Fitting a Minibinder to a Bacterial CBS Domain Protein

A binder for this site has to cover a largely hydrophobic stretch of helices while also accommodating polar side chains and two positively charged arginines in nearby loops. The target is a CBS domain-containing protein from an unclassified Polynucleobacter, and the binder is an 81-residue miniprotein. All structures and binding effects described here come from calculation, not experiment.

Target sequence: MSTVQECLDQKPKRIISVSSTDSVFKALELMKSNRVRAILVIDEEQLVGIVSQGDCAIRAYLRGLNINTTPVTDIMTKEPLTVKPSDSMDHCMAIISSRGIRHIPVVDRNQVIGIVSVGDVVKETMSQLSQNASFLETFIKGHSG

Starting binder sequence: SPSIEGLSLETQAFILQKLRAIIKAFRNGDLEEAERHVREAFRRLKGDPAALRFFIFQFKFIALEFDRSDFYPDVMRRLLQ

Structure prediction before any mutation:
Amino acid sequence: MSTVQECLDQKPKRIISVSSTDSVFKALELMKSNRVRAILVIDEEQLVGIVSQGDCAIRAYLRGLNINTTPVTDIMTKEPLTVKPSDSMDHCMAIISSRGIRHIPVVDRNQVIGIVSVGDVVKETMSQLSQNASFLETFIKGHSG
Amino acid sequence: SPSIEGLSLETQAFILQKLRAIIKAFRNGDLEEAERHVREAFRRLKGDPAALRFFIFQFKFIALEFDRSDFYPDVMRRLLQ
């Protein structure tokens, strides 16, 4: 199983974020334009939260809040659980499963450097299984001669 | 977390085939097809608890990725009846 750093190395290196005072609408626009389902909330280079598409729907829209004027700090997950670049993707799987979350910020020395998502975990597992299936095919063919 | 270690390569290849089929079914919006593959996996893996746990764990993540998190409890409920 790959490390978190190896997972991040296969992704765009830009950090997509809003400040805590940015609107829910701005967060949704960034989610749309970048095709992501969660956005980091960063104030003065410090990770202060994470806001998901689901948070916007459940905690803003269904509460009748005006998404154009509601700041993300009102609905975001504060002090989110994080992982380190040296952590394994298996560790990320365990967190996602046990906490029922979809996105985990990656922090190195107090600096946010990326996100691991459920999609990243699925991709990692499918890659591992595909590699093992290819090995089995090669082994069988090597013995048939 | 359920582990891939200790599963035979043949079992892993079967699980891969089923997970791919479920992903394809979700992409097509064909939930009946997805459930058929889950049922086939349960039948085949029934005598291998470690393999079944691994399959179920991965199926849960796939359902979550495709915004089908309600599908997982529904299928599990039907399989346990």

The binder's first helix lies against the target from Met126 to Leu136. Its third helix meets target residues Met93 to Ser97 and Val118 to Leu129, and ends beside the target's Arg37 and Arg102. Each round mutates the working design, the best so far, and is judged against it.

Round 1 puts valine in place of the binder's Leu64. Should this mutation be made, recognition of the target is predicted to deteriorate sharply. In the third helix, Leu64 packs against the target's Arg102 and Val118 and makes a backbone hydrogen bond to Arg102. With valine, no reliable bound structure emerges. Shorter and branched next to the backbone, valine probably reaches too little of the target and suits the helix less well. Leucine stays.

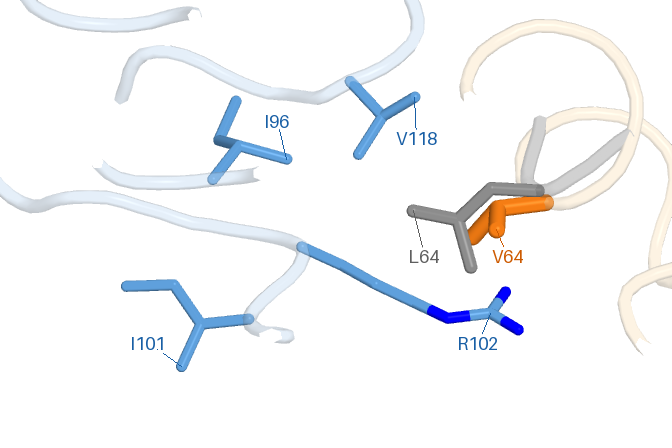
Valine in place of Leu64, laid onto the earlier design's pose near Ile96, Ile101, Arg102 and Val118, with the old side chain gray, the new one orange and target residues blue. The close-ups each come from a single predicted structure, whose polar contacts are dashed; some don't hold up in repeat predictions, and the text doesn't count them.

Round 2 tests threonine in place of Leu9, and the computed verdict is neutral. This first-helix leucine touches the target's Phe135 and Leu136, whereas threonine touches only Leu136. The Phe135 contact seems dispensable, but with nothing gained, the working design keeps leucine.

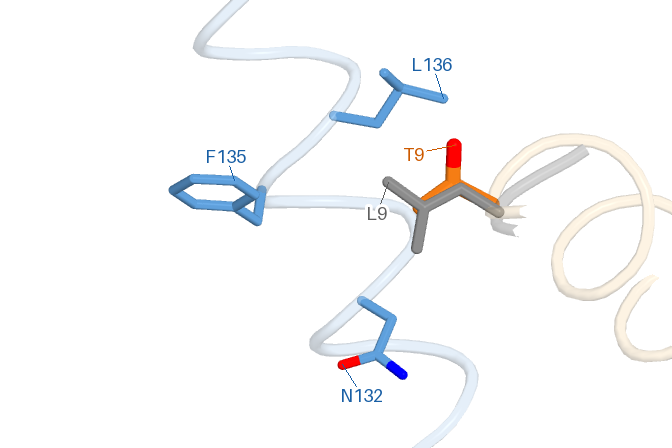
Threonine in place of Leu9, near the target's Asn132, Phe135 and Leu136.

Round 3 combines aspartate in place of Asn28 with histidine in place of Glu65. Under these mutations, the modelled interface becomes weaker. Asn28, in the first helix, has no lasting contact with the target. Glu65, in the third, forms a salt bridge and a backbone hydrogen bond with the target's Arg37, and packs against Gly119 while hydrogen bonding to its backbone. The variant cannot be placed with confidence, and this round alone cannot apportion the blame. Neither mutation is kept.

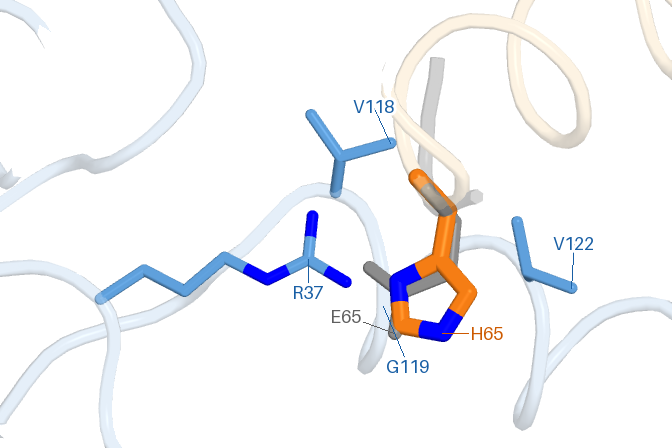
Histidine in place of Glu65, near the target's Arg37, Val118, Gly119 and Val122.

In round 4, leucine in place of Phe61 together with histidine in place of Glu65 is expected to raise affinity for the target. In the third helix, Phe61 touches the target's Met93, Ile96, Ser97 and Val121, while leucine retains only Met93 and Ser97. His65 gives up the salt bridge and the hydrogen bond to Gly119, but hydrogen bonds to Arg37 through side chain and backbone and packs against Val118 and Gly119. A ring with polar nitrogens may suit this border between charged and oily surface, although neither mutation can be credited separately. Both enter the working design.

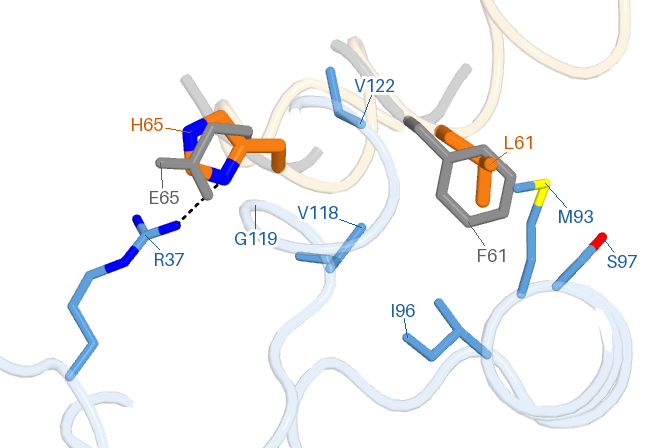
Leucine in place of Phe61 and histidine in place of Glu65, with the target's Arg37, Met93, Ile96, Ser97, Val118 and Gly119.

Round 5 introduces aspartate in place of Asn28 on its own. With this mutation, predicted recognition deteriorates. Neither residue holds a steady contact with the target, so contacts do not explain the loss. The result does suggest that aspartate contributed to the setback in round 3. Asparagine remains.

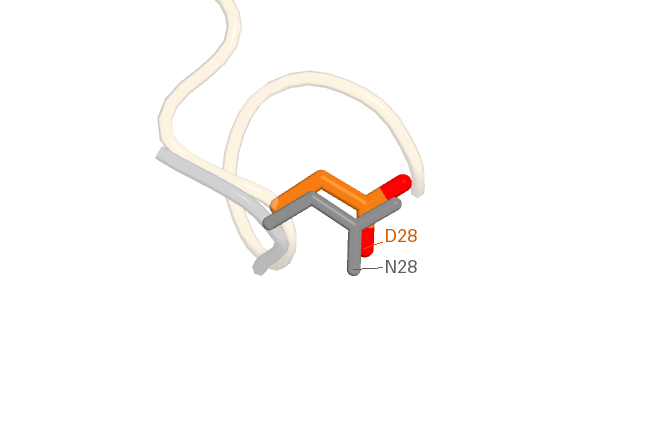
Aspartate in place of Asn28, with no target residue near enough to draw.

Round 6 tests alanine in place of Leu16, and the computed verdict is a loss. From the first helix, leucine spans the target's Met126, Leu129 and Ser130, but alanine reaches only Leu129. A lone methyl group probably leaves too much hydrophobic surface uncovered, and leucine is retained.

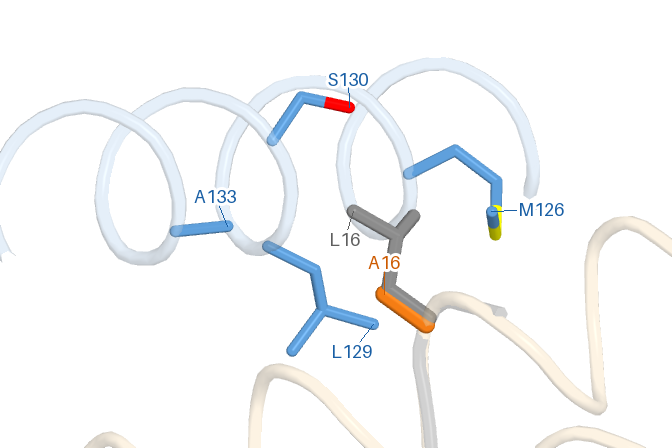
Alanine in place of Leu16, near the target's Met126, Leu129, Ser130 and Ala133.

Round 7 puts glycine in place of Glu10. Under this mutation, the modelled interface becomes stronger. Both residues merely graze the target's Leu136 from the first helix, so the contacts offer no clear reason. Removing a charge beside an oily residue might help, but that is conjecture. Gly10 joins the working design.

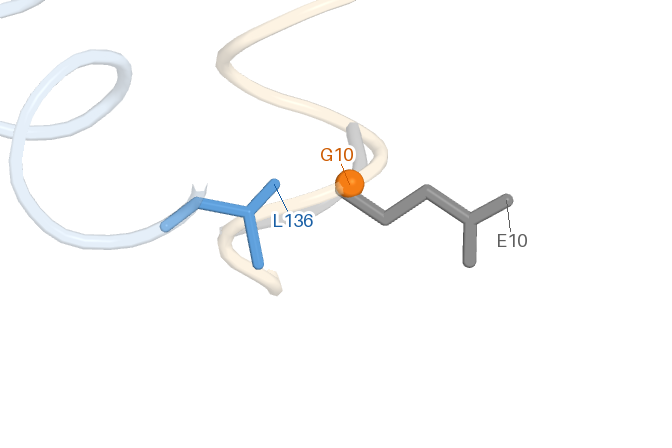
Glycine in place of Glu10, beside the target's Leu136.

In round 8, lysine in place of the binder's Arg20 is expected to lower affinity. This first-helix arginine packs against the target's Met126 and hydrogen bonds to Ser130. Lysine preserves the positive charge and the packing but loses the hydrogen bond. It is not adopted.

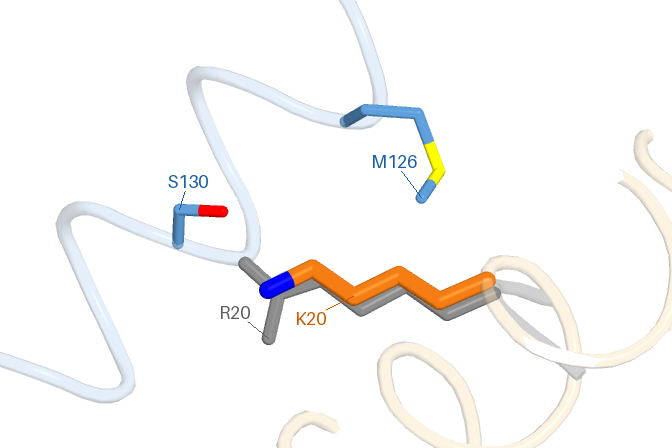
Lysine in place of Arg20, near the target's Met126 and Ser130.

Round 9 puts glutamine in place of Arg20. Should this mutation be made, recognition is predicted to continue essentially unaltered. Like lysine, glutamine packs against Met126 without bonding to Ser130. Neither that bond nor the positive charge therefore appears essential, and the contacts leave lysine's penalty unexplained. Arginine stays.

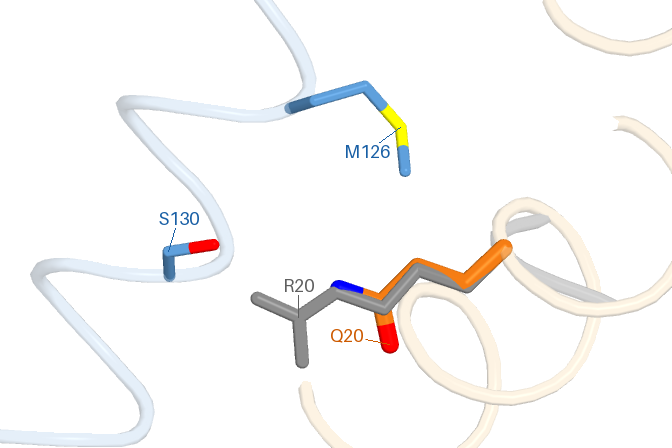
Glutamine in place of Arg20, near the target's Met126 and Ser130.

Round 10 tests isoleucine in place of Leu61, and the computed verdict is a loss. Both isomers touch the target's Met93 and Ser97. The variant even adds a hydrogen bond from binder Lys60 to Ser97 and packing between binder Leu64 and the target's Ile96. Extra contacts thus need not mean a better design, and the cost may lie in isoleucine's branching close to the helical backbone. Leucine is kept.

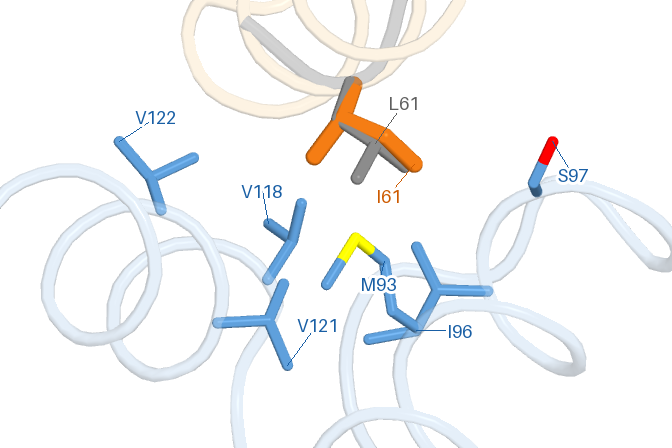
Isoleucine in place of Leu61, among the target's Met93, Ile96, Ser97, Val118, Val121 and Val122.

Round 11 puts tyrosine in place of Phe57. Under this mutation, the modelled interface becomes weaker. Either ring packs from the third helix against the target's Met93 and Ser97, and tyrosine adds a hydrogen bond to the Met93 backbone. That bond may not repay the cost of stripping water from the hydroxyl group. Phenylalanine remains.

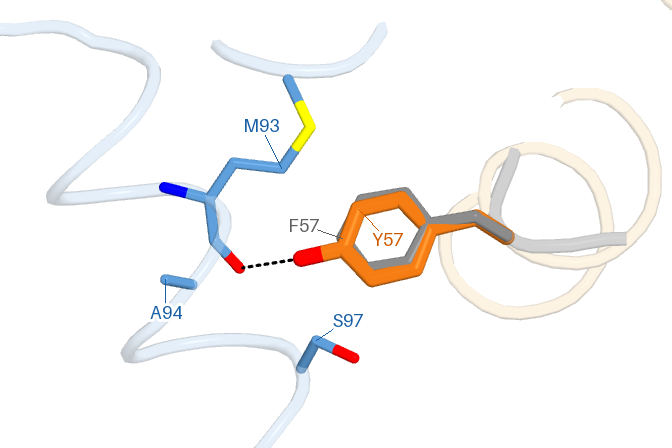
Tyrosine in place of Phe57, near the target's Met93, Ala94 and Ser97.

In round 12, alanine in place of the binder's Gln58 is expected to lower affinity greatly. This third-helix glutamine both packs against and hydrogen bonds to the target's Thr125. With alanine, the binder has no dependable pose. Alanine lacks both reach and a polar group, and either deficit could be responsible. Glutamine stays.

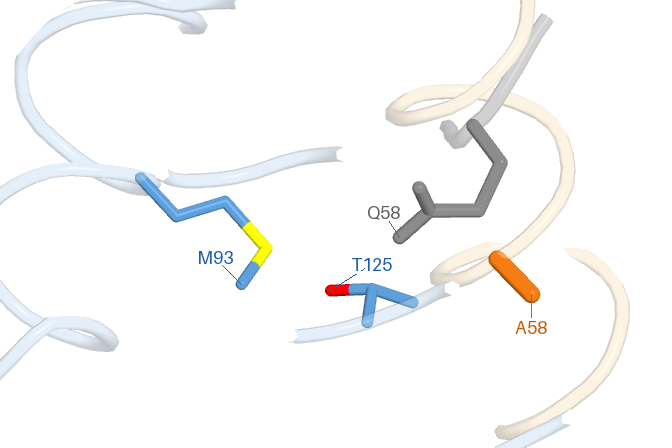
Alanine in place of Gln58, near the target's Met93 and Thr125.

Round 13 puts leucine in place of Gln12. Should this mutation be made, recognition is predicted to deteriorate severely. From the first helix, glutamine lies against the target's Leu129 and hydrogen bonds to Asn132. The leucine variant yields no trustworthy complex, plausibly because a hydrocarbon cannot satisfy the asparagine's amide. The working design is unchanged.

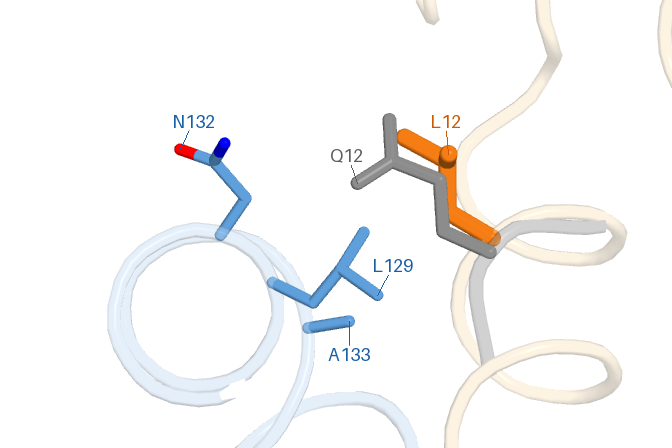
Leucine in place of Gln12, near the target's Leu129, Asn132 and Ala133.

Round 14 tests alanine in place of Leu9, and the computed verdict is a loss. Where leucine packs against the target's Phe135 and Leu136, alanine only brushes Leu136. Since threonine holds that contact and is tolerated, the position seems to need enough bulk to reach Leu136. Leucine is retained.

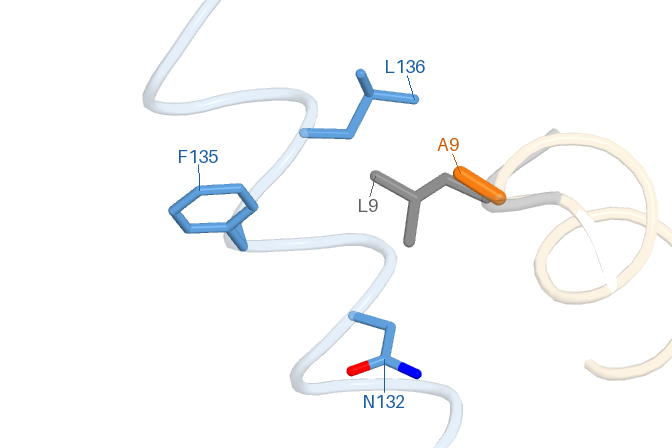
Alanine in place of Leu9, near the target's Asn132, Phe135 and Leu136.

Round 15 combines isoleucine in place of Leu16 with tyrosine in place of Leu61. Under these mutations, the modelled interface becomes far weaker. Leu16 rests on the target's Met126 and Leu129, and Leu61 on Met93 and Ser97, but the variant finds no convincing pose. Altered branching at 16 or a bulky, polar-tipped ring at 61 could be the cause. Both leucines stay.

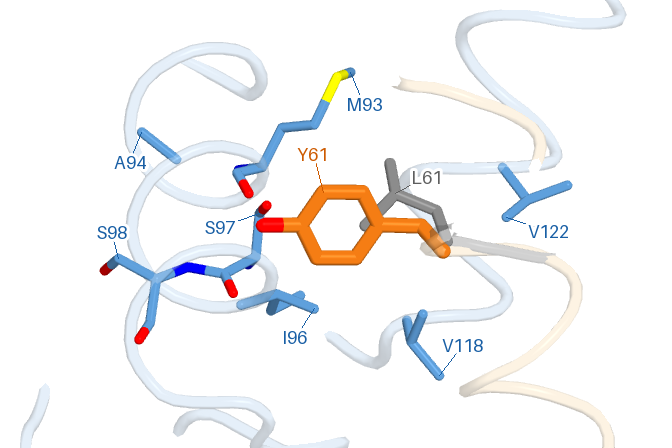
Tyrosine in place of Leu61, laid onto the earlier design's pose near the target's Met93, Ile96, Ser97, Val118 and Val122.

In round 16, valine in place of Ile62 together with glutamine in place of Leu64 is expected to lower affinity greatly. In the third helix, Ile62 packs against the target's Val122, and Leu64 against Gly100, Arg102 and Val118. The variant's placement is uncertain. One mutation shortens a hydrophobic side chain and the other makes one polar, so either could spoil the packing. Both are discarded.

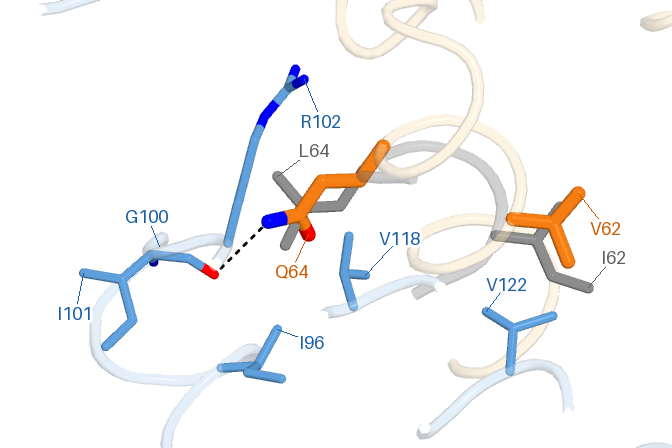
Valine in place of Ile62 and glutamine in place of Leu64, near the target's Ile96, Gly100, Arg102, Val118 and Val122.

Round 17 puts methionine in place of Leu64. Should this mutation be made, recognition is predicted to improve. Methionine keeps the backbone hydrogen bond to the target's Arg102 and the contact with Gly100, but trades packing on Arg102 and Val118 for Ile96. The binder's Leu61 now touches Val118. A long, flexible, nonpolar chain probably settles here in a way that short, branched valine cannot. Met64 is carried forward.

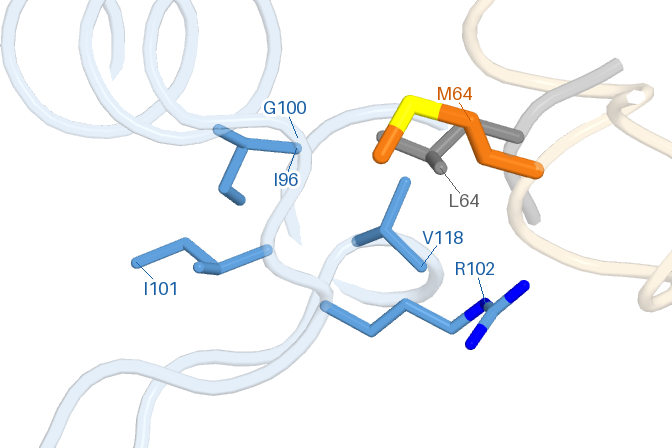
Methionine in place of Leu64, near the target's Ile96, Gly100, Ile101, Arg102 and Val118.

The best design overall carries Gly10, Leu61, Met64 and His65. It is predicted to be far better than the starting binder, and its interface is modelled with confidence.

Final binder sequence: SPSIEGLSLGTQAFILQKLRAIIKAFRNGDLEEAERHVREAFRRLKGDPAALRFFIFQFKLIAMHFDRSDFYPDVMRRLLQ

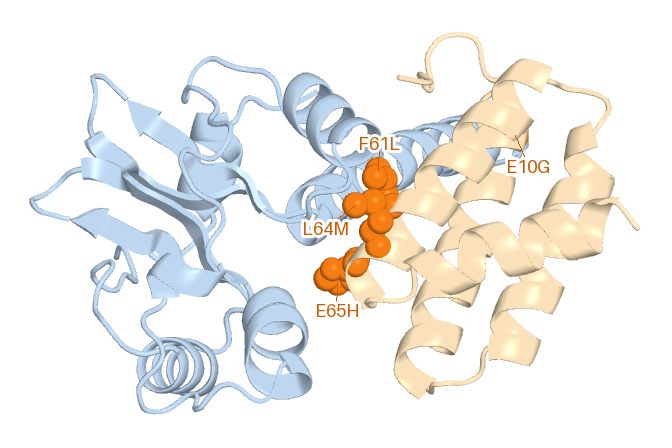
The final complex, with the target pale blue, the binder pale orange and the side chains that differ from the start as orange spheres.

For this target, the predictions favor nonpolar packing with a few well-placed polar groups. On the binder's third helix, they favor phenylalanine at 57 and leucine at 61 against the target's Met93 and Ser97, and methionine at 64 reaching Ile96 and Gly100. Ile62 covers Val122, and Gln58 lies against Thr125, though its hydrogen bond is absent from the final model. His65, favored in combination with Leu61, meets the target's Arg37, while binder Asp67 forms salt bridges with Arg37 and Arg102.

On the first helix, the predictions favor glutamine at 12 facing the target's Asn132, and leucine at 16 over Met126 and Leu129, with binder Leu19 and Ile23 also covering Met126. Position 9 accepts leucine or threonine, position 20 accepts arginine or glutamine, and glycine is preferred to glutamate at 10. The computed outcomes argue against alanine at 9, 16 or 58, leucine at 12, tyrosine at 57, isoleucine at 61 and valine at 64. They also disfavor lysine at 20 and aspartate at 28, for reasons the contacts do not reveal.